The target is a DUF7718 domain-containing protein from Nitrospirota, or possibly one domain of it. Its site consists mainly of strands near the N-terminus, with an adjoining loop and one face of a helix.

Target sequence: MDKEYFLELEEGTIAYIYFKTENGDVVEFVVKLLLMLEGKWHEIMRYDSGHDCPHKDILNINGDVIRKIWYDFLDNGQALTMAITDMKENFEFYKERYQKWLKGN

The binder was an antibody Fv, with its heavy chain (HC) and light chain (LC) each numbered sequentially.

Starting design: VH: QVQLQQWGAGLLKPSETLSLTCAVYGGSFGSASWSWIRQPPGKGLEWIGEIMPNGITKYNPSLKSRVTISVDTSKNQFSLKLSSVTAADTAVYYCARVVVRPSGSILINWGQGTLVTVSS VL: DVVMTQSPLSLPVTPGEPASISCRSSQSLLDIQGNNDLDWYLQKPGQSPQLLIYLVSNRDSGVPDRFSGSGSGTDFTLKISRVEAEDVGVYYCMQSYERPYTFGQGTKVEIK

At the outset, the HC lay against target Tyr5, Phe6, Leu7 and Trp41 and formed salt bridges with Glu4 and Glu8. The LC reached target Met1, Phe19 and Leu80. All structures and outcomes here were computed, not measured.

The first trial, LC R99K, gave a predicted improvement in affinity over the starting design. Lysine kept arginine's hydrogen bond to the backbone of target Glu4, so that contact did not explain the gain. Elsewhere, HC Ser31 reached target Trp41 and HC Val99 met Glu8, while HC Ile56 left Phe6. This variant became the current lead.

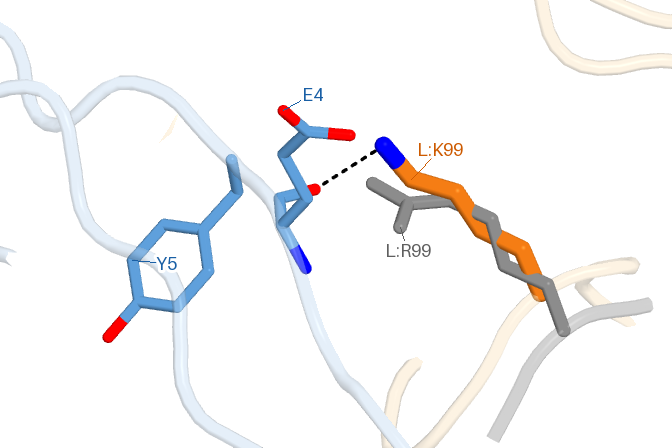
LC R99K beside target Glu4 and Tyr5, with the old side chain gray, the new one orange and target residues blue. Only one of the repeated predictions is pictured each time, with dashes for its possible hydrogen bonds; the discussion ignores those that don't recur across predictions.

With HC N54F in place, the target was predicted to be engaged better than by the current lead. In CDR-H2, asparagine had touched target Phe6, whereas phenylalanine also reached Leu34 and Trp41. A broad nonpolar ring probably covered this hydrophobic patch better than a small amide. The change was carried forward with LC R99K.

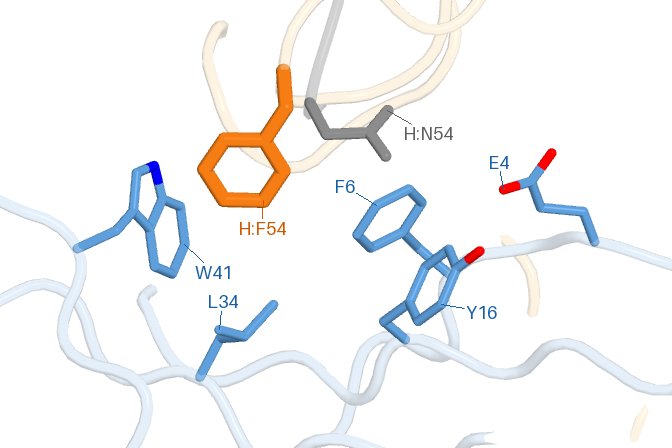
HC N54F with target Phe6, Leu34 and Trp41.

The HC S31L variant was dropped, as it was predicted to bind worse. In CDR-H1, leucine kept serine's contact with target Trp41 and added Glu11, but HC Pro53 lost Ile14. The extra bulk may have disturbed the seating of the neighboring loop.

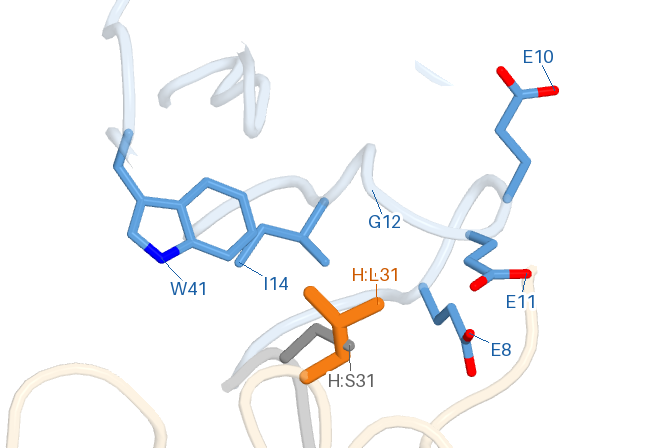
HC S31L near target Glu11, Ile14 and Trp41.

Once HC F54D, R101G and P102S were combined with LC K99W, the binder was expected to bind far more loosely. No reliable complex emerged. Replacing the ring against target Phe6, Leu34 and Trp41 with a charge could have hurt, as could loosening CDR-H3, but the effects could not be separated.

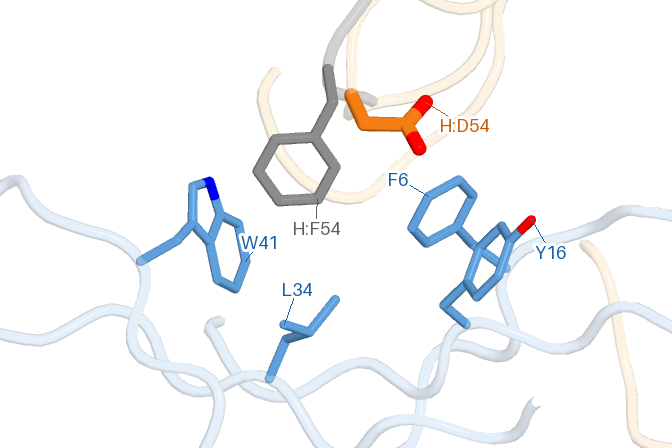
HC F54D, laid onto the earlier design's pose, with target Phe6, Leu34 and Trp41.

Making HC F54D and P102S alongside LC Y97F and K99Y sharply reduced predicted affinity. HC Asp54 only grazed target Trp41, and HC Val100 lost its backbone hydrogen bond with Glu8. HC Ser102 still bonded to target Lys88, and LC Phe97 and Tyr99 kept the hydrogen bonds to Lys3 and Glu4. Uncovering the hydrophobic patch was a plausible cause, though not an isolated one.

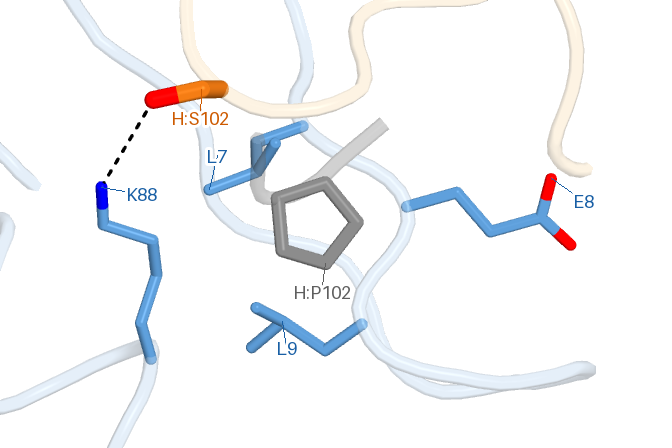
HC P102S near target Leu7 and Lys88.

Modeled binding after LC D37Q remained comparable. Aspartate in CDR-L1 had formed a salt bridge with target Lys3, while glutamine made no lasting contact. The bridge apparently contributed little, as can happen when water competes for both charges. The current lead was retained.

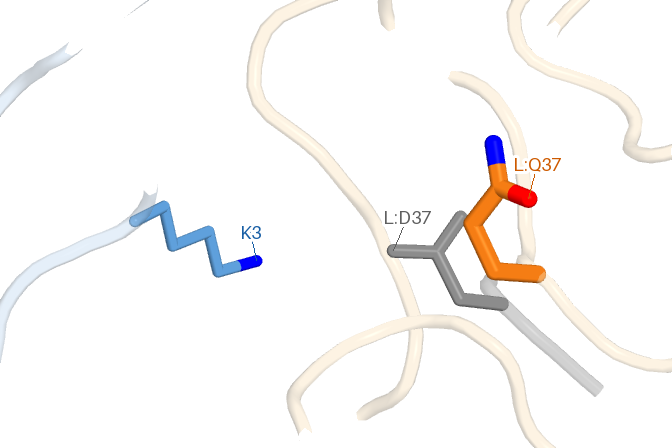
LC D37Q beside target Lys3.

For HC S31I, the affinity prediction was a decline from the current lead. Isoleucine kept target Trp41 and reached Ile14, but HC Pro53 again lost Ile14, and LC Tyr97 lay less closely against Lys3. As with leucine, a larger hydrophobic side chain seemed to gain its contact at a neighbor's expense.

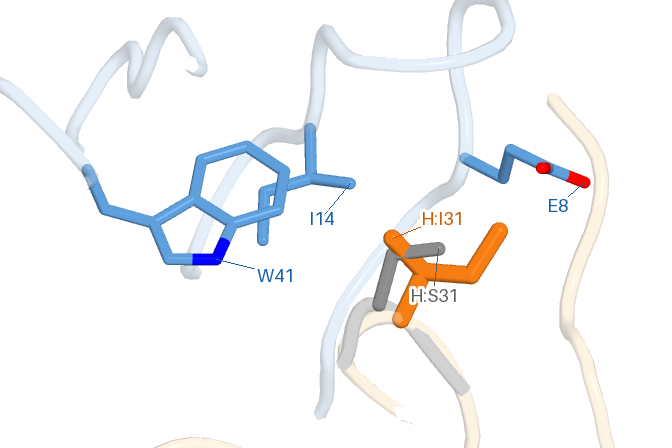
HC S31I with target Glu8, Ile14 and Trp41.

With HC R101T, the target was predicted to be engaged far worse. The variant could not be placed reliably, although this CDR-H3 arginine had only brushed target Leu7 and Glu8. Those contacts did not explain the loss. Arginine may have supported the loop's shape or complemented the acidic surface nearby.

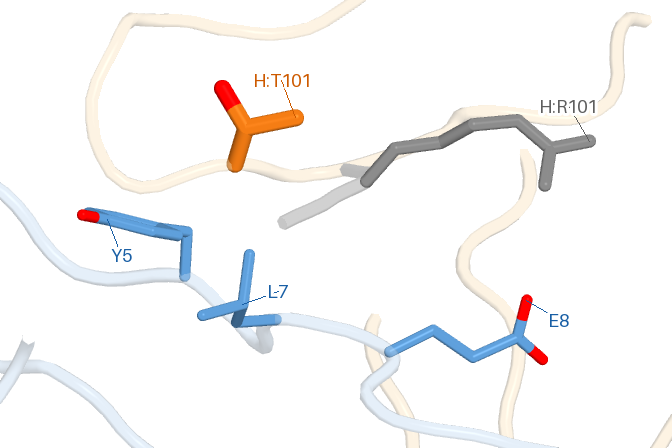
HC R101T, laid onto the earlier design's pose, near target Tyr5, Leu7 and Glu8.

The HC V99I variant was set aside, with much weaker predicted binding. Valine had rested against target Glu8, whereas isoleucine found no steady partner, and LC Tyr97 loosened against Lys3. This was a large penalty for one added carbon, perhaps because CDR-H3 had little room to accommodate it.

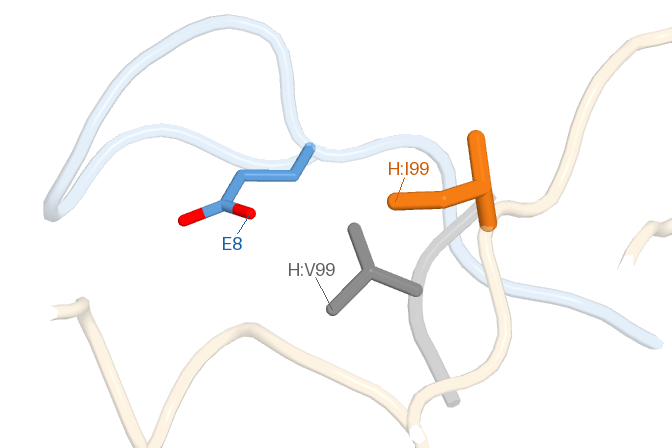
HC V99I beside target Glu8.

Once LC Y97R was introduced, the modeled binder held the target far more loosely. In CDR-L3, tyrosine had lain against target Met1 and Lys3, with its backbone hydrogen-bonded to Lys3. Arginine scarcely reached either, and LC Gln33 lost its bond to target Lys88. A flexible cation was probably a poor replacement for a flat ring beside a lysine.

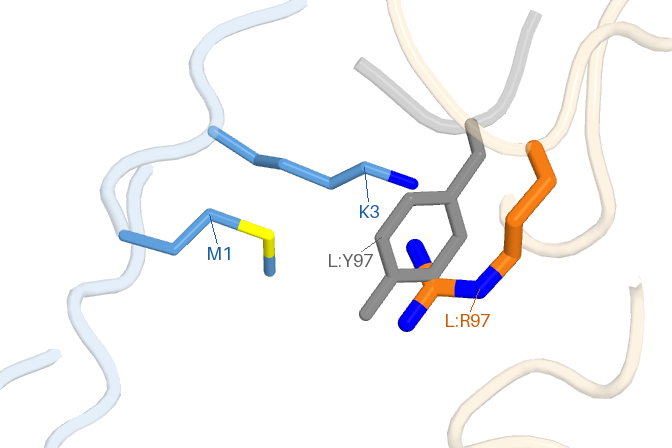
LC Y97R with target Met1 and Lys3.

The combination of HC P53L and V100I with LC I32G and D37Y greatly lowered computed affinity. HC Leu53 traded target Ile14 for Trp41, HC Ile100 lost Leu7, and LC Tyr37 replaced the Lys3 salt bridge with packing. LC Gly32, having no side chain, gave up target Phe19 and Leu80. Lost hydrophobic coverage may have mattered, but no single change could be blamed.

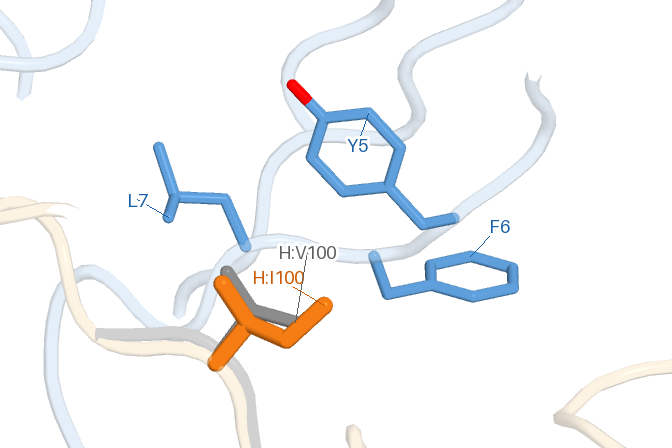
HC V100I with target Tyr5, Phe6 and Leu7.

Predicted binding after HC P53I, F54L and P102T plus LC Q33L deteriorated severely. HC Ile53 added target Trp41, but HC Leu54 fell short of Leu34. HC Thr102 and LC Leu33 both lost hydrogen bonds to target Lys88, with Leu33 settling against Ile84 instead. The new nonpolar contacts apparently did not offset these losses or the removal of two loop-stiffening prolines.

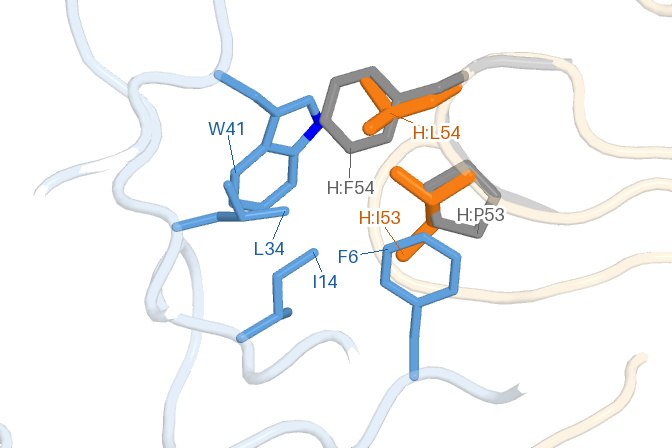
HC F54L and P53I with target Phe6, Ile14, Leu34 and Trp41.

For HC F54Y, R97K and V100F together with LC K99R, the prediction was improved affinity over the current lead. HC Tyr54 preserved the contacts with target Phe6, Leu34 and Trp41. HC Lys97 formed a salt bridge with Glu8, which arginine had by then only skimmed. HC Phe100 lay against target Tyr5 and Phe6, giving up Leu7 and the backbone bond with Glu8.

LC Arg99, restored to its starting identity, kept the bond to the Glu4 backbone. HC Ser28 and Ser31 also regained hydrogen bonds to target Glu8 and Gly12, respectively. Aromatic packing and charge pairing may both have helped, but the credit belonged to the set, which became the current lead.

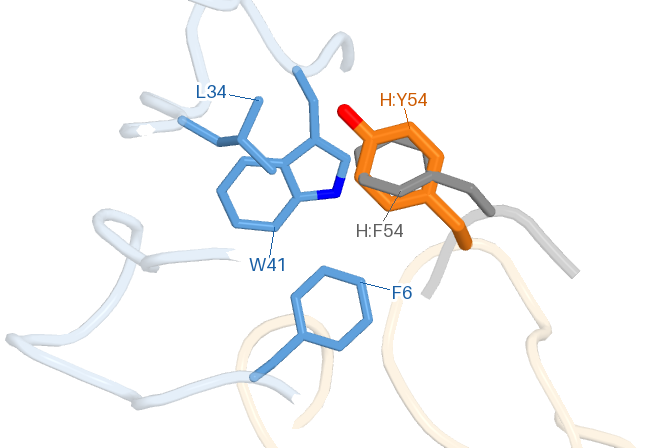
HC F54Y with target Phe6, Leu34 and Trp41.

With HC P53R in place, target engagement was expected to be far worse. Proline had fitted against target Phe6 and Ile14, while the arginine variant yielded no trustworthy pose. A long, charged side chain probably suited neither this nonpolar spot nor the turn of CDR-H2.

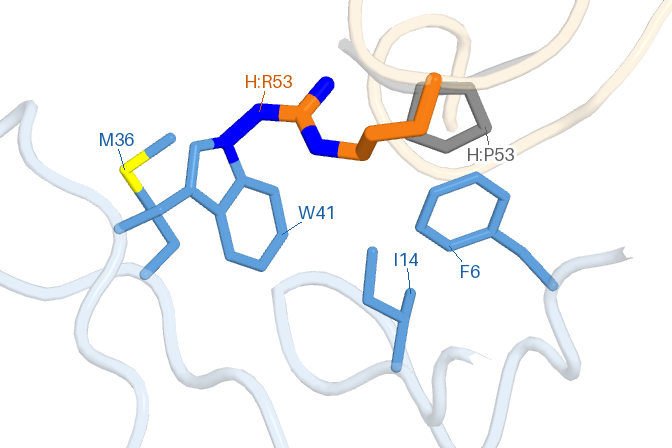
HC P53R near target Phe6, Ile14 and Trp41.

The variant carrying HC Y54R and P102R with LC Y97G and R99N was discarded, its predicted binding much weaker. HC Arg54 lost target Phe6 and brought a like charge near Lys32, while HC Arg102 left Ile84. LC Gly97 hardly met target Met1 or Lys3, and LC Asn99 lost the Glu4 bond. The salt bridges from HC Lys58 and Lys97 also disappeared, so the damage was widely spread.

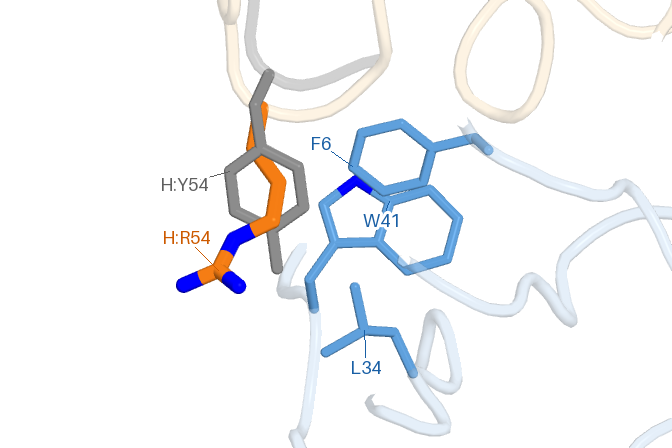
HC Y54R with target Phe6, Leu34 and Trp41.

Once HC S28N, S31T and F100L were joined by LC R99D, the binder was predicted to bind far more loosely. No dependable pose remained. The original residues had bonded to target Glu8, Gly12 and Glu4 and covered Tyr5 and Phe6. An aspartate near target Glu4 could have been repelled, but that remained conjecture.

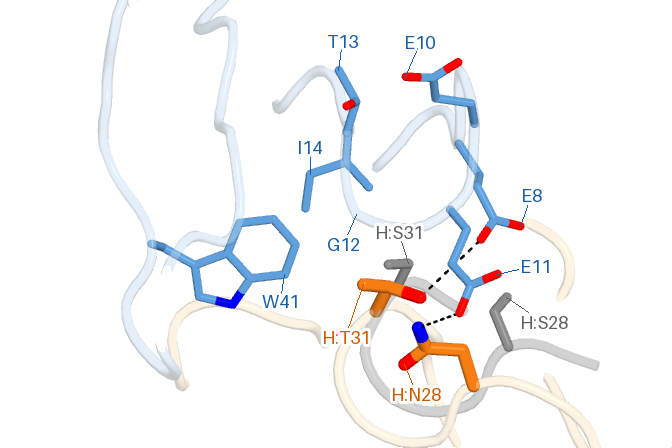
HC S31T and S28N near target Glu8, Glu11, Gly12 and Trp41.

Combining HC S28N, G30L and M52R with LC Y97D steeply reduced predicted affinity. Again, the complex could not be modeled with confidence. The set put charges where HC Met52 had covered target Tyr5 and Phe6 and where LC Tyr97 had met Met1. It also altered CDR-H1 beside target Glu8 and Trp41, leaving the cause unresolved.

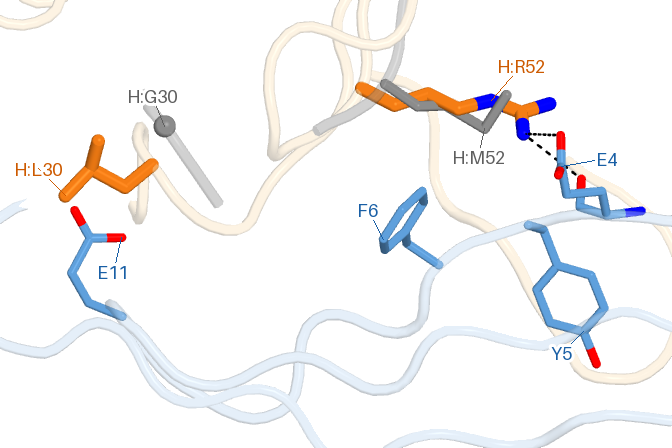
HC M52R and G30L near target Tyr5, Phe6 and Glu11.

The best design overall came from the thirteenth trial and was predicted to bind far better than the start, with a confidently modeled interface. Its net changes were HC N54Y, R97K and V100F.

Final design: VH: QVQLQQWGAGLLKPSETLSLTCAVYGGSFGSASWSWIRQPPGKGLEWIGEIMPYGITKYNPSLKSRVTISVDTSKNQFSLKLSSVTAADTAVYYCAKVVFRPSGSILINWGQGTLVTVSS VL: DVVMTQSPLSLPVTPGEPASISCRSSQSLLDIQGNNDLDWYLQKPGQSPQLLIYLVSNRDSGVPDRFSGSGSGTDFTLKISRVEAEDVGVYYCMQSYERPYTFGQGTKVEIK

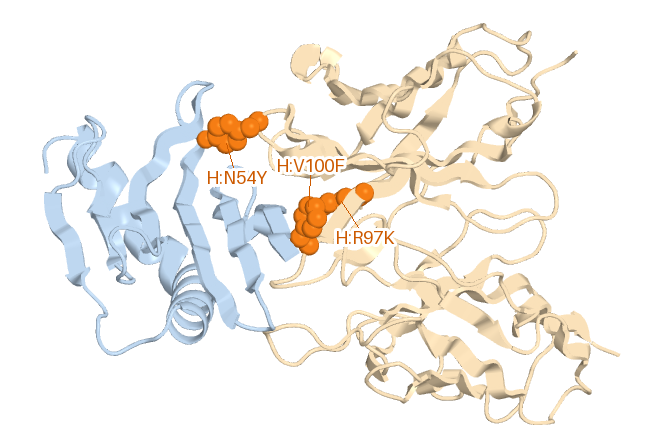
The whole final complex, with the target pale blue, the binder pale orange and side chains that differ from the start as orange spheres.

Overall, the predictions favored nonpolar coverage of the target's strands, bordered by complementary charges. The clearest preference was for an aromatic ring at HC position 54, spanning target Phe6, Leu34 and Trp41. HC Met52 and Phe100 covered target Tyr5 and Phe6, compact HC Pro53 fitted against Ile14, and LC Tyr97 supplied a ring for Met1. Around these, HC Lys58 and Lys97 paired with target Glu4 and Glu8, and LC Arg99 bonded to the Glu4 backbone, although several of these residues were never tested alone.

The predictions also favored keeping a small serine at HC 31, valine at HC 99 and arginine at HC 101, even where direct contacts were sparse. They argued against bulky hydrophobic residues at HC 31 and against charges at HC 53, LC 97 and probably HC 54. The salt bridge to target Lys3 appeared dispensable.